The target was the DUF4268 domain-containing protein from Marinobacter, possibly just one domain of it: MNYRFFVNQSNYPVCVVDDAKAFGHFLSFEFVPRRLEELESAIKRTQVGLKEELEVERTDAVLTFRPDKMVELDFFEGDNEGGSEITSLADFRSLFNDWVNFLEHEWRRNPSGTVS

The starting binder was a nanobody, numbered here sequentially along its chain: QVQLVESGGGLVQAGGSLRLSCAASGYTDDIFQYGWFRQAPGKEREGVAAMRPFFGGKLYADSVKGRFTISRDKGKNTVYLQMDSLKPEDTATYYCAAEIVDESDELPWHWGQGTQVTVSS

The two are predicted to dock like this:
Amino acid sequence: MNYRFFVNQSNYPVCVVDDAKAFGHFLSFEFVPRRLEELESAIKRTQVGLKEELEVERTDAVLTFRPDKMVELDFFEGDNEGGSEITSLADFRSLFNDWVNFLEHEWRRNPSGTVS
Amino acid sequence: QVQLVESGGGLVQAGGSLRLSCAASGYTDDIFQYGWFRQAPGKEREGVAAMRPFFGGKLYADSVKGRFTISRDKGKNTVYLQMDSLKPEDTATYYCAAEIVDESDELPWHWGQGTQVTVSS
């Protein structure tokens, strides 16, 4: 996975994933503590191995952790069909850990690190 | 390089409808958000509607909620603004815009040239 993080001119944290663009867009809205805690909890549950799928629901998307160690993001584009993207659990865990680290150390250290 | 071209503006009587189109061309894979903005004479440019390429969430200015609808045809790389129940106060130049991820790790807005909408009473 090729990804980078930055804070835009509106003090808004941005995640770009070049080879999985919907995952980047998804994570760009995952900066609220309650949402992050839900994702952290789901990832922790994957560490002992899953016997069935574990879903994290959002208004316009479902993130599914699968027993075969894949992570599926299904998204709904309103009037369009939507789609899905899939990555490995290992890659998603690395991306998410790096995103959380960015939010804690690079964004929240900025005095006005609120999304506009 | 992304290019945005608006069309569908014109003169319409109050209560009428217009549909604006915005064709996006070039490297559109880096579009983070689509938007419609407008600027009336003597006023600052204001946001009208916005949507994202992967998720169904849409945003509207309070002044147009229930009357205007943003939508996208993914297959044609085209964004629309359906404008119903038009009022004279909707008279403005309308701009299509896209937030683009560029090499500088920013989300600059790219703008079309604008299309005029005039609503007569």

The site had three parts. Target helix residues, including Lys21, Ala22, His25 and Phe26, met the binder's CDR1 and CDR2. Acidic target loops bearing Asp60, Glu77 and Asp79 faced CDR2 and the nearby framework. Target strands carrying Arg4, Phe6 and Val16 met CDR3. Every structure here was computed, and every statement about binding came from a predicted score for the interface, with nothing measured.

## Variant 1: F54Y

F54Y, in CDR2, left predicted affinity about level. The binder's Phe54 lay against target Lys21, Ala22, His25 and Phe75, and tyrosine kept all four neighbours, suggesting room for a hydroxyl on the ring. Binder Arg72 lost its salt bridge to target Glu77. The starting design remained the parent sequence.

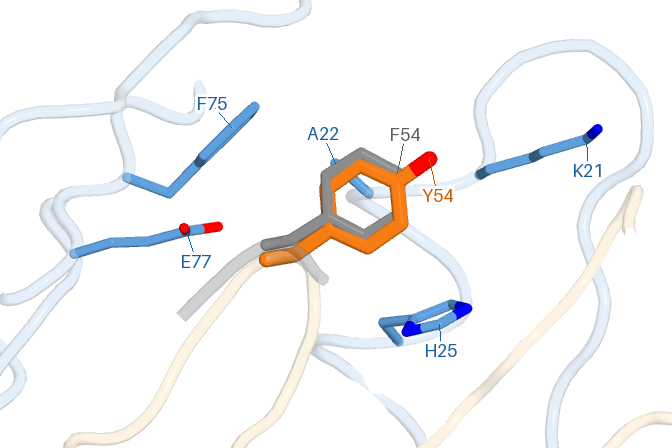
F54Y is shown with target Lys21, Ala22, His25, Phe75 and Glu77, with the old side chain gray, the new one orange and target residues blue. Only one of the repeated predictions is pictured each time, with dashes for its possible hydrogen bonds; the description keeps to bonds found in a majority of the models.

## Variant 2: I31N + F54Y

I31N + F54Y brought a large predicted loss. Binder Ile31, in CDR1, had only grazed target His25, yet the new complex could not be modelled reliably. Since F54Y alone was neutral, suspicion fell on asparagine, which may have removed hydrophobic support for the loop.

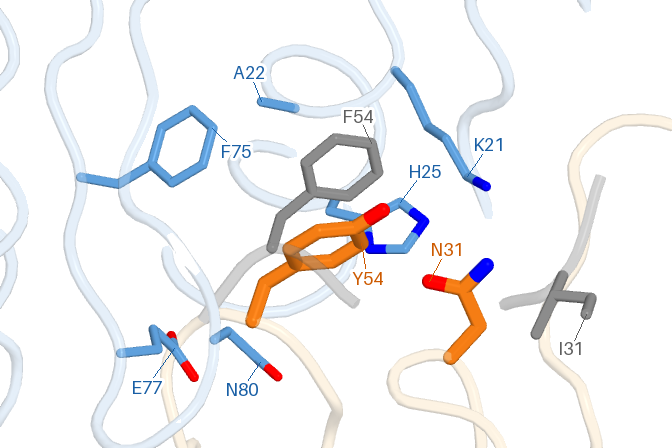
I31N + F54Y is shown with target Lys21, Ala22, His25, Phe75, Glu77 and Asn80.

## Variant 3: F54L

With F54L, predicted binding was weaker, and the binder's placement became uncertain. Leucine is hydrophobic but lacks a flat ring, so it probably fitted less well against target His25 and Phe75.

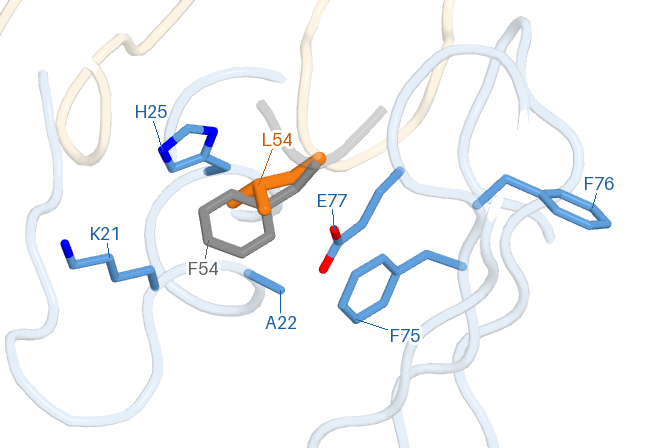
F54L is shown near target Lys21, Ala22, His25 and Phe75.

## Variant 4: G56S

G56S, in CDR2, raised predicted affinity and became the parent sequence. Serine kept the glycine's backbone hydrogen bond to the backbone of target Phe76. Nearby, binder Phe54 gained a backbone hydrogen bond to target Glu77, while binder Phe55 traded target Ala61 and Phe75 for Thr59. A small side chain restricts the backbone more than glycine does, and may have settled the loop in a useful shape.

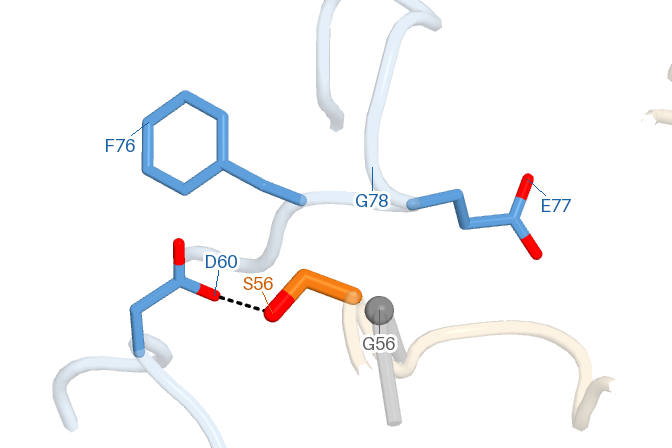
G56S is shown beside target Asp60, Phe76, Glu77 and Gly78.

## Variant 5: P53G

P53G made no real difference to the score. The CDR2 proline had rested on target His25, whereas glycine made no lasting contact. Binder residues 54 and 56 lost their backbone hydrogen bonds to the target, but binder Phe55 regained target Ala61 and Phe75, perhaps in compensation. The parent sequence kept proline.

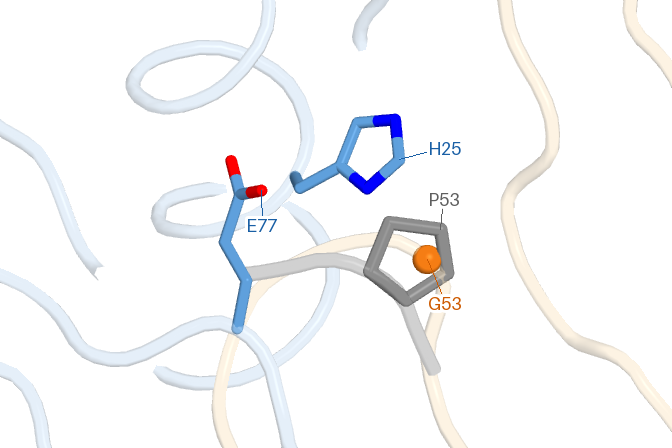
P53G is shown with target His25 and Glu77.

## Variant 6: F32Y + S56D

Predicted affinity fell sharply with F32Y + S56D, and no dependable complex emerged. Binder Phe32, in CDR1, had nestled among target Val14, Val16, His25 and Phe29, a largely nonpolar setting where a hydroxyl might lack a partner. Aspartate at binder position 56 would bring negative charge close to target Asp60 and Glu77. Either swap could have been responsible.

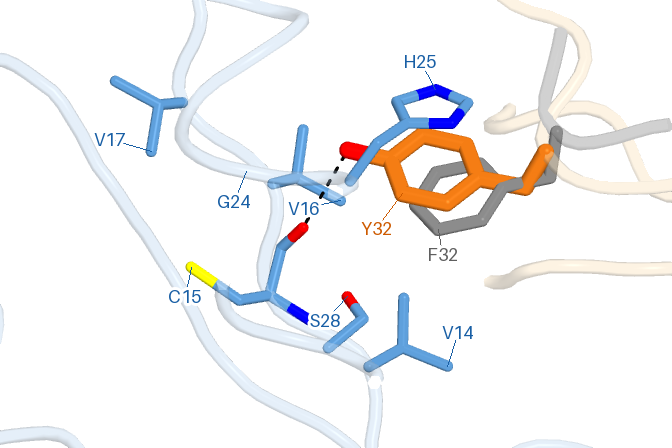
F32Y is shown among target Val14, Val16, His25 and Ser28.

## Variant 7: F54H + L107F

F54H + L107F was far inferior by the score. The model no longer settled on a binding position. Histidine offered a smaller, more polar ring where binder Phe54 had met the target helix, and phenylalanine added bulk where CDR3's Leu107 had fitted against target Phe6 and Val14. Their effects could not be separated.

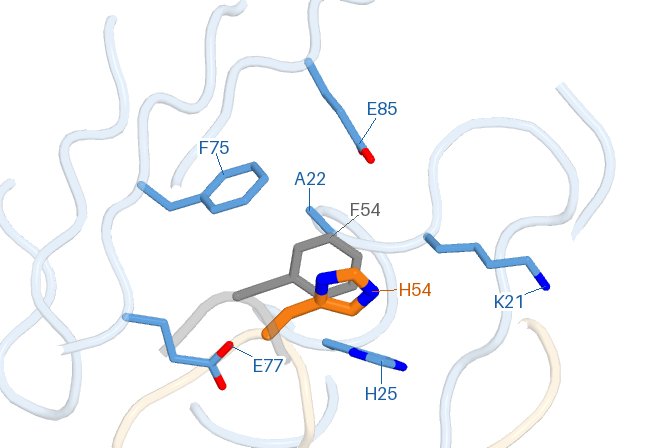
F54H is shown with target Lys21, Ala22, His25, Phe75 and Glu77.

## Variant 8: F54H + K58Y

For F54H + K58Y, predicted binding was much weaker, again without a trustworthy pose. Binder Lys58, in CDR2, had only brushed target Gly78 and Asp79, although its charge suited that acidic loop. Histidine at 54 was common to this variant and the previous one, which made it a suspect, but it was never tested alone.

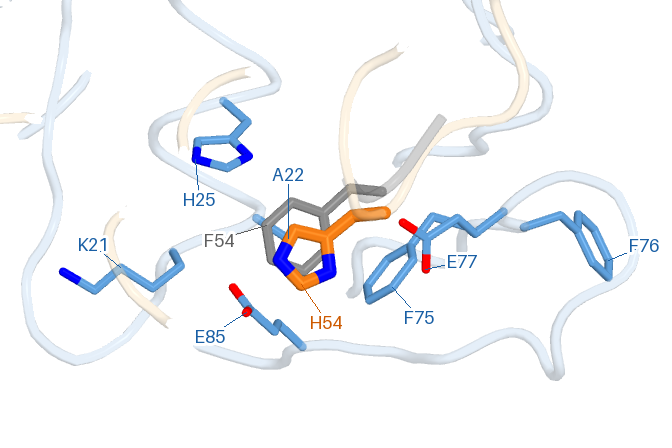
F54H is shown near target Lys21, Ala22, His25, Phe75 and Phe76.

## Variant 9: D30T + S56L

D30T + S56L produced a steep predicted loss and left the docking unresolved. Binder Asp30, in CDR1, had touched target Lys21 and hydrogen-bonded to target His25, and threonine removed a charge that complemented the lysine. Leucine at binder position 56 may have been too bulky and greasy for the polar loops there. Neither explanation was isolated.

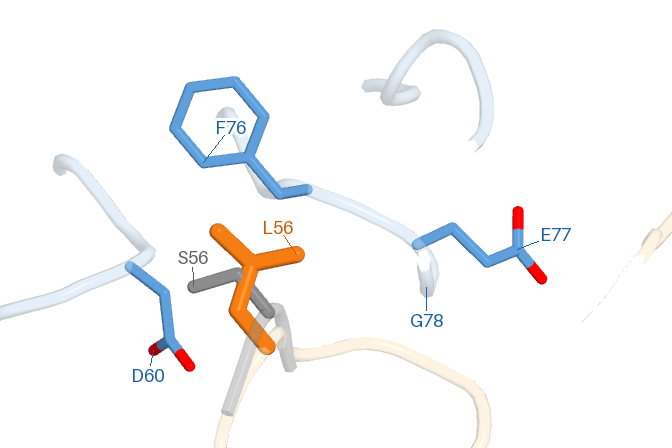
S56L is shown beside target Asp60, Phe76, Glu77 and Gly78.

## Variant 10: F32D

F32D alone sent predicted affinity far down. The binder's ring had covered target Val14, Val16, His25 and Phe29, and without it no credible complex was found. A short, charged side chain would cover little of that patch and be costly to bury, so the position appeared to need hydrophobic bulk.

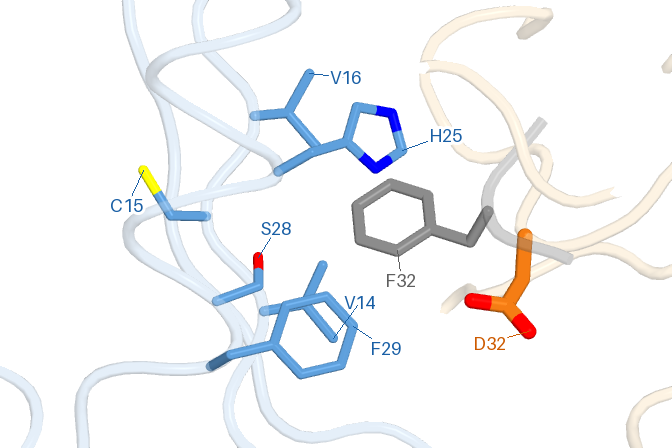
F32D is shown among target Val14, Val16, His25 and Phe29.

## Variant 11: D105Y + E106Y

The CDR3 pair D105Y + E106Y scored far below the parent sequence, and its pose was uncertain. Binder Asp105 had lain against target Arg4 and Phe6 and formed a salt bridge with the arginine, while binder Glu106 only skimmed target Phe6 and Gln9. Losing that bridge was a plausible cause, though two large rings could also have distorted the loop.

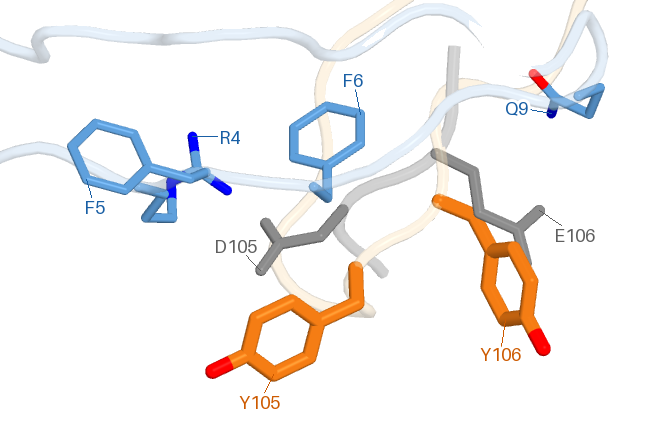
D105Y + E106Y is shown with target Arg4, Phe5, Phe6 and Gln9.

## Variant 12: I31V + F54Y

I31V + F54Y gave a predicted gain, and both swaps entered the parent sequence. Binder Val31 grazed target His25 just as isoleucine had, and binder Tyr54 kept the ring's four neighbours, though not the backbone bond to target Glu77. Binder Phe55 shifted from target Thr59 to Asp60, and binder Lys74 replaced Arg72 in the salt bridge to target Glu77.

These exchanges did not clearly explain the gain. F54Y had been neutral alone, but that was before Ser56 was present, so neither swap could take sole credit. Unlike asparagine, valine did keep position 31 hydrophobic.

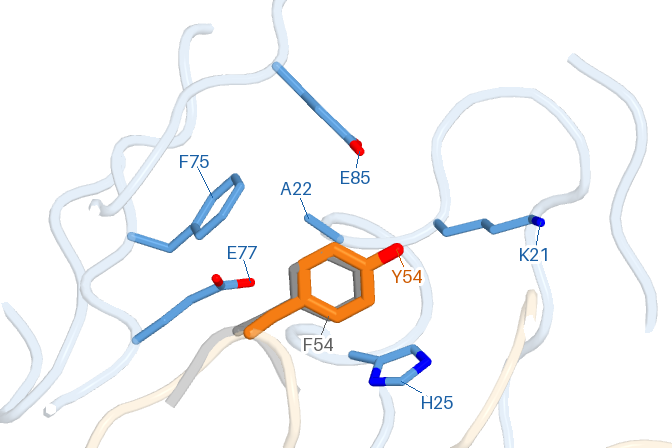
F54Y is shown with target Lys21, Ala22, His25, Phe75 and Glu85.

## Variant 13: P53I

With P53I, predicted affinity fell a long way. Binder Pro53 by now only skimmed target Glu77, and isoleucine added just a faint touch on target His25. Binder Ser56 lost its backbone bond to target Phe76, and binder Phe55 left target Asp60. Binder Asp30 exchanged its hydrogen bond to target His25 for a salt bridge to Lys21. The branched side chain may have disturbed CDR2's shape.

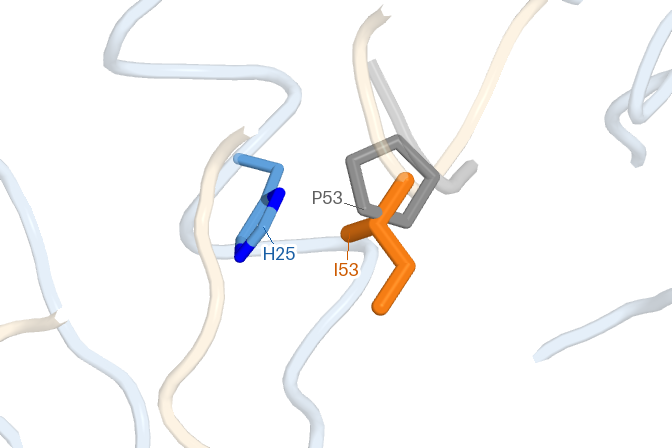
P53I is shown next to target His25.

## Variant 14: P53T

P53T was also much inferior by the score. Threonine made the same faint contacts as isoleucine, binder Asp30 switched in the same way, and the Ser56 bond to target Phe76 vanished again. Glycine had lost that bond without penalty in an earlier parent sequence, so the loss was probably not the whole explanation. Threonine and isoleucine both branch next to the backbone, which this loop may not accommodate.

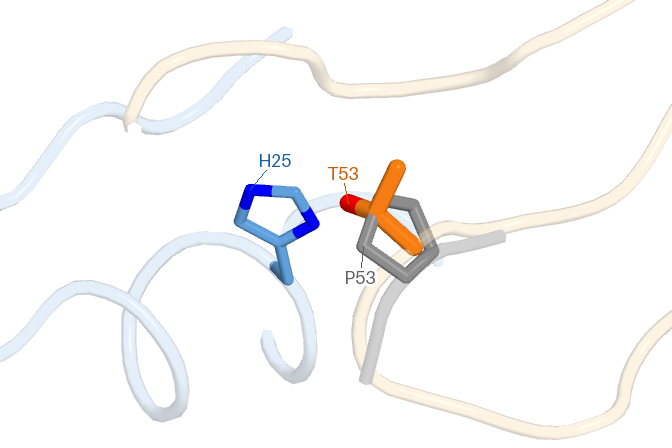
P53T is shown next to target His25.

## Variant 15: Q33R

Q33R, in CDR1, weakened predicted binding. Neither glutamine nor arginine held a contact with the target. Binder Asp30 again traded target His25 for the Lys21 salt bridge, while binder Pro53 and Val101 gained contact with target His25 and Phe6, respectively. Those changes did not account for the loss, so the effect may have arisen within the nanobody.

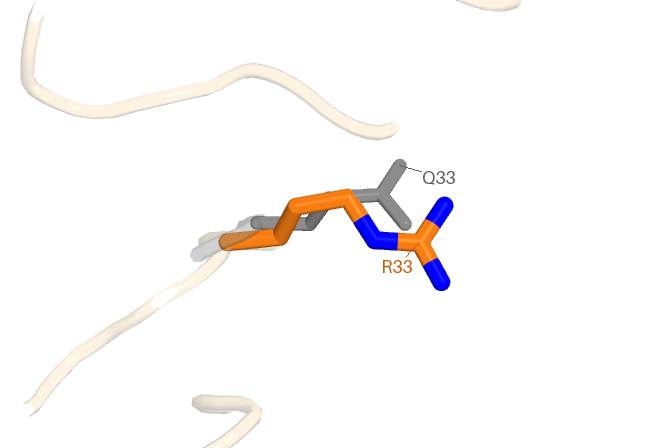
Q33R is shown with no target residue close enough to draw.

## Variant 16: P108E

A large predicted loss followed P108E, in CDR3. This position made no steady contact with the target before or after. Binder Asp30 made the same switch, binder Pro53 reached target His25, and binder Phe55 lost target Asp60. The contacts explained little, but proline's rigidity may have helped position the neighbouring Leu107.

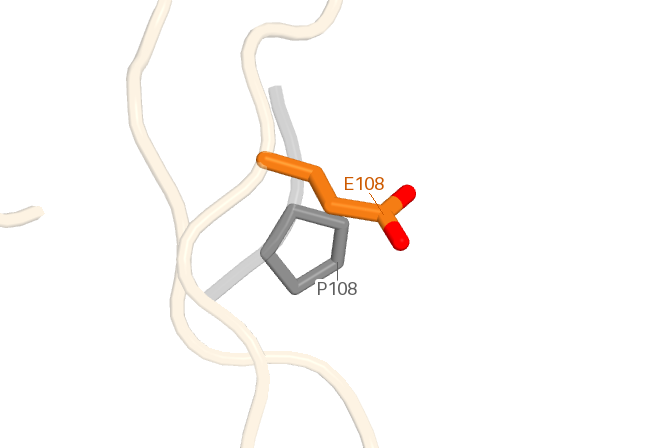
P108E is shown with no target residue near enough to appear.

## Variant 17: L107V

L107V lowered predicted affinity. Binder Leu107 had reached target Phe6 and Val14. The shorter valine kept Phe6, gained target Asn8 and a backbone hydrogen bond to target Gln9, but lost Val14. Binder Phe32 also lost target Val16. New salt bridges from binder Asp30 and Arg72 apparently did not make up for the thinner hydrophobic coverage.

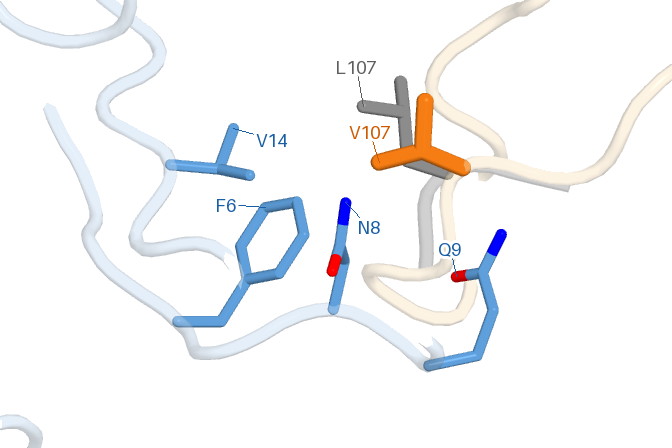
L107V is shown with target Phe6, Asn8, Gln9 and Val14.

## Variant 18: Y54T

Predicted binding was far weaker with Y54T, and the binder could not be placed with confidence. Threonine was probably too short to span target Lys21, Ala22, His25 and Phe75. Together with the leucine and histidine variants, this suggested a preference for a six-membered aromatic ring.

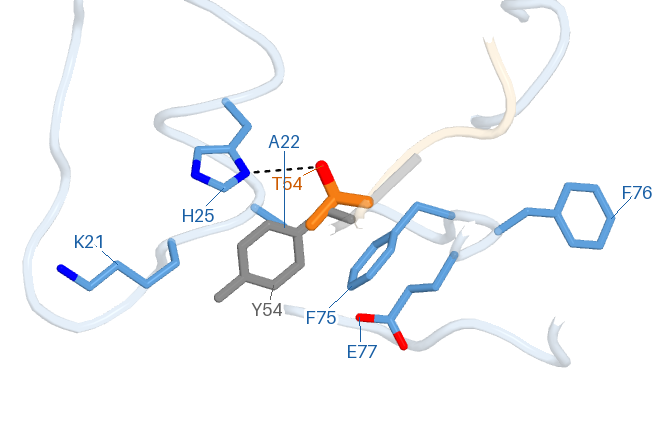
Y54T is shown near target Lys21, Ala22, His25 and Phe75.

## Variant 19: D102T

D102T, in CDR3, was superior by the score and was kept. Aspartate and threonine made the same backbone hydrogen bond to target Arg4, so the contacts did not explain the gain. Removing one negative charge from a loop rich in acidic residues may have eased repulsion within it.

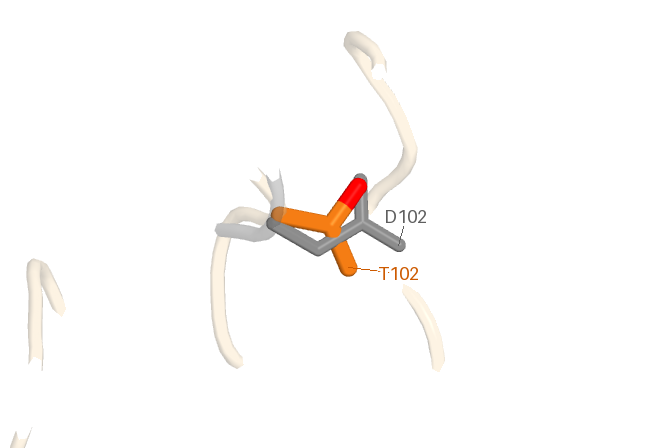
D102T is shown with no target residue close enough to draw.

## The final design

The best design carried I31V + F54Y + G56S + D102T. It was far superior to the start by the score, with a moderately confident predicted interface.

Its sequence was: QVQLVESGGGLVQAGGSLRLSCAASGYTDDVFQYGWFRQAPGKEREGVAAMRPYFSGKLYADSVKGRFTISRDKGKNTVYLQMDSLKPEDTATYYCAAEIVTESDELPWHWGQGTQVTVSS

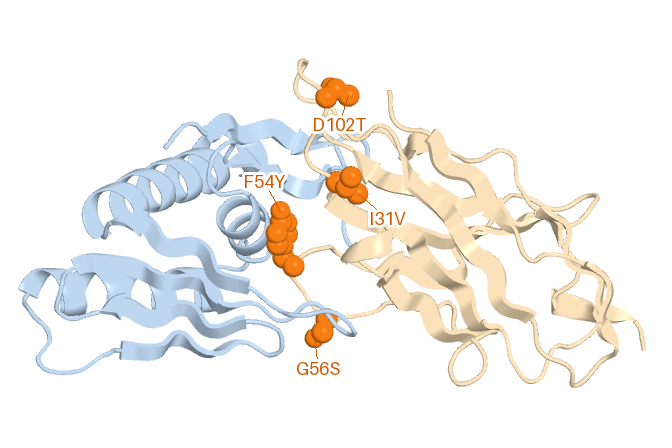
The whole final complex is shown with the target pale blue, the binder pale orange and the side chains that differ from the start as orange spheres.

## What this target wants from a binder

The predictions favored a hydrophobic centre: binder Phe32 over target Val14, Val16 and His25, tyrosine or phenylalanine at 54 against the target helix and Phe75, and leucine at 107 reaching target Phe6 and Val14. Binder Phe55, never varied, also lay against target His25 and Phe26. At 56 they favored serine, which in the final model hydrogen-bonded to target Asp60 and the Phe76 backbone.

Around that centre, the models paired complementary charges, although none was tested alone. Binder Lys58, Arg72 and Lys74 met target Asp79 and Glu77, binder Asp105 met target Arg4, and binder Asp30 lay by target Lys21.

Binder positions with little side-chain contact mattered too. The predictions favored a branched hydrophobic residue at 31, proline or glycine at 53, threonine over aspartate at 102, and keeping Gln33 and Pro108. They argued against aspartate at 32, non-aromatic residues at 54, isoleucine or threonine at 53, and shortening Leu107. Histidine at 54 and leucine or aspartate at 56 also looked risky, though each appeared only alongside another swap.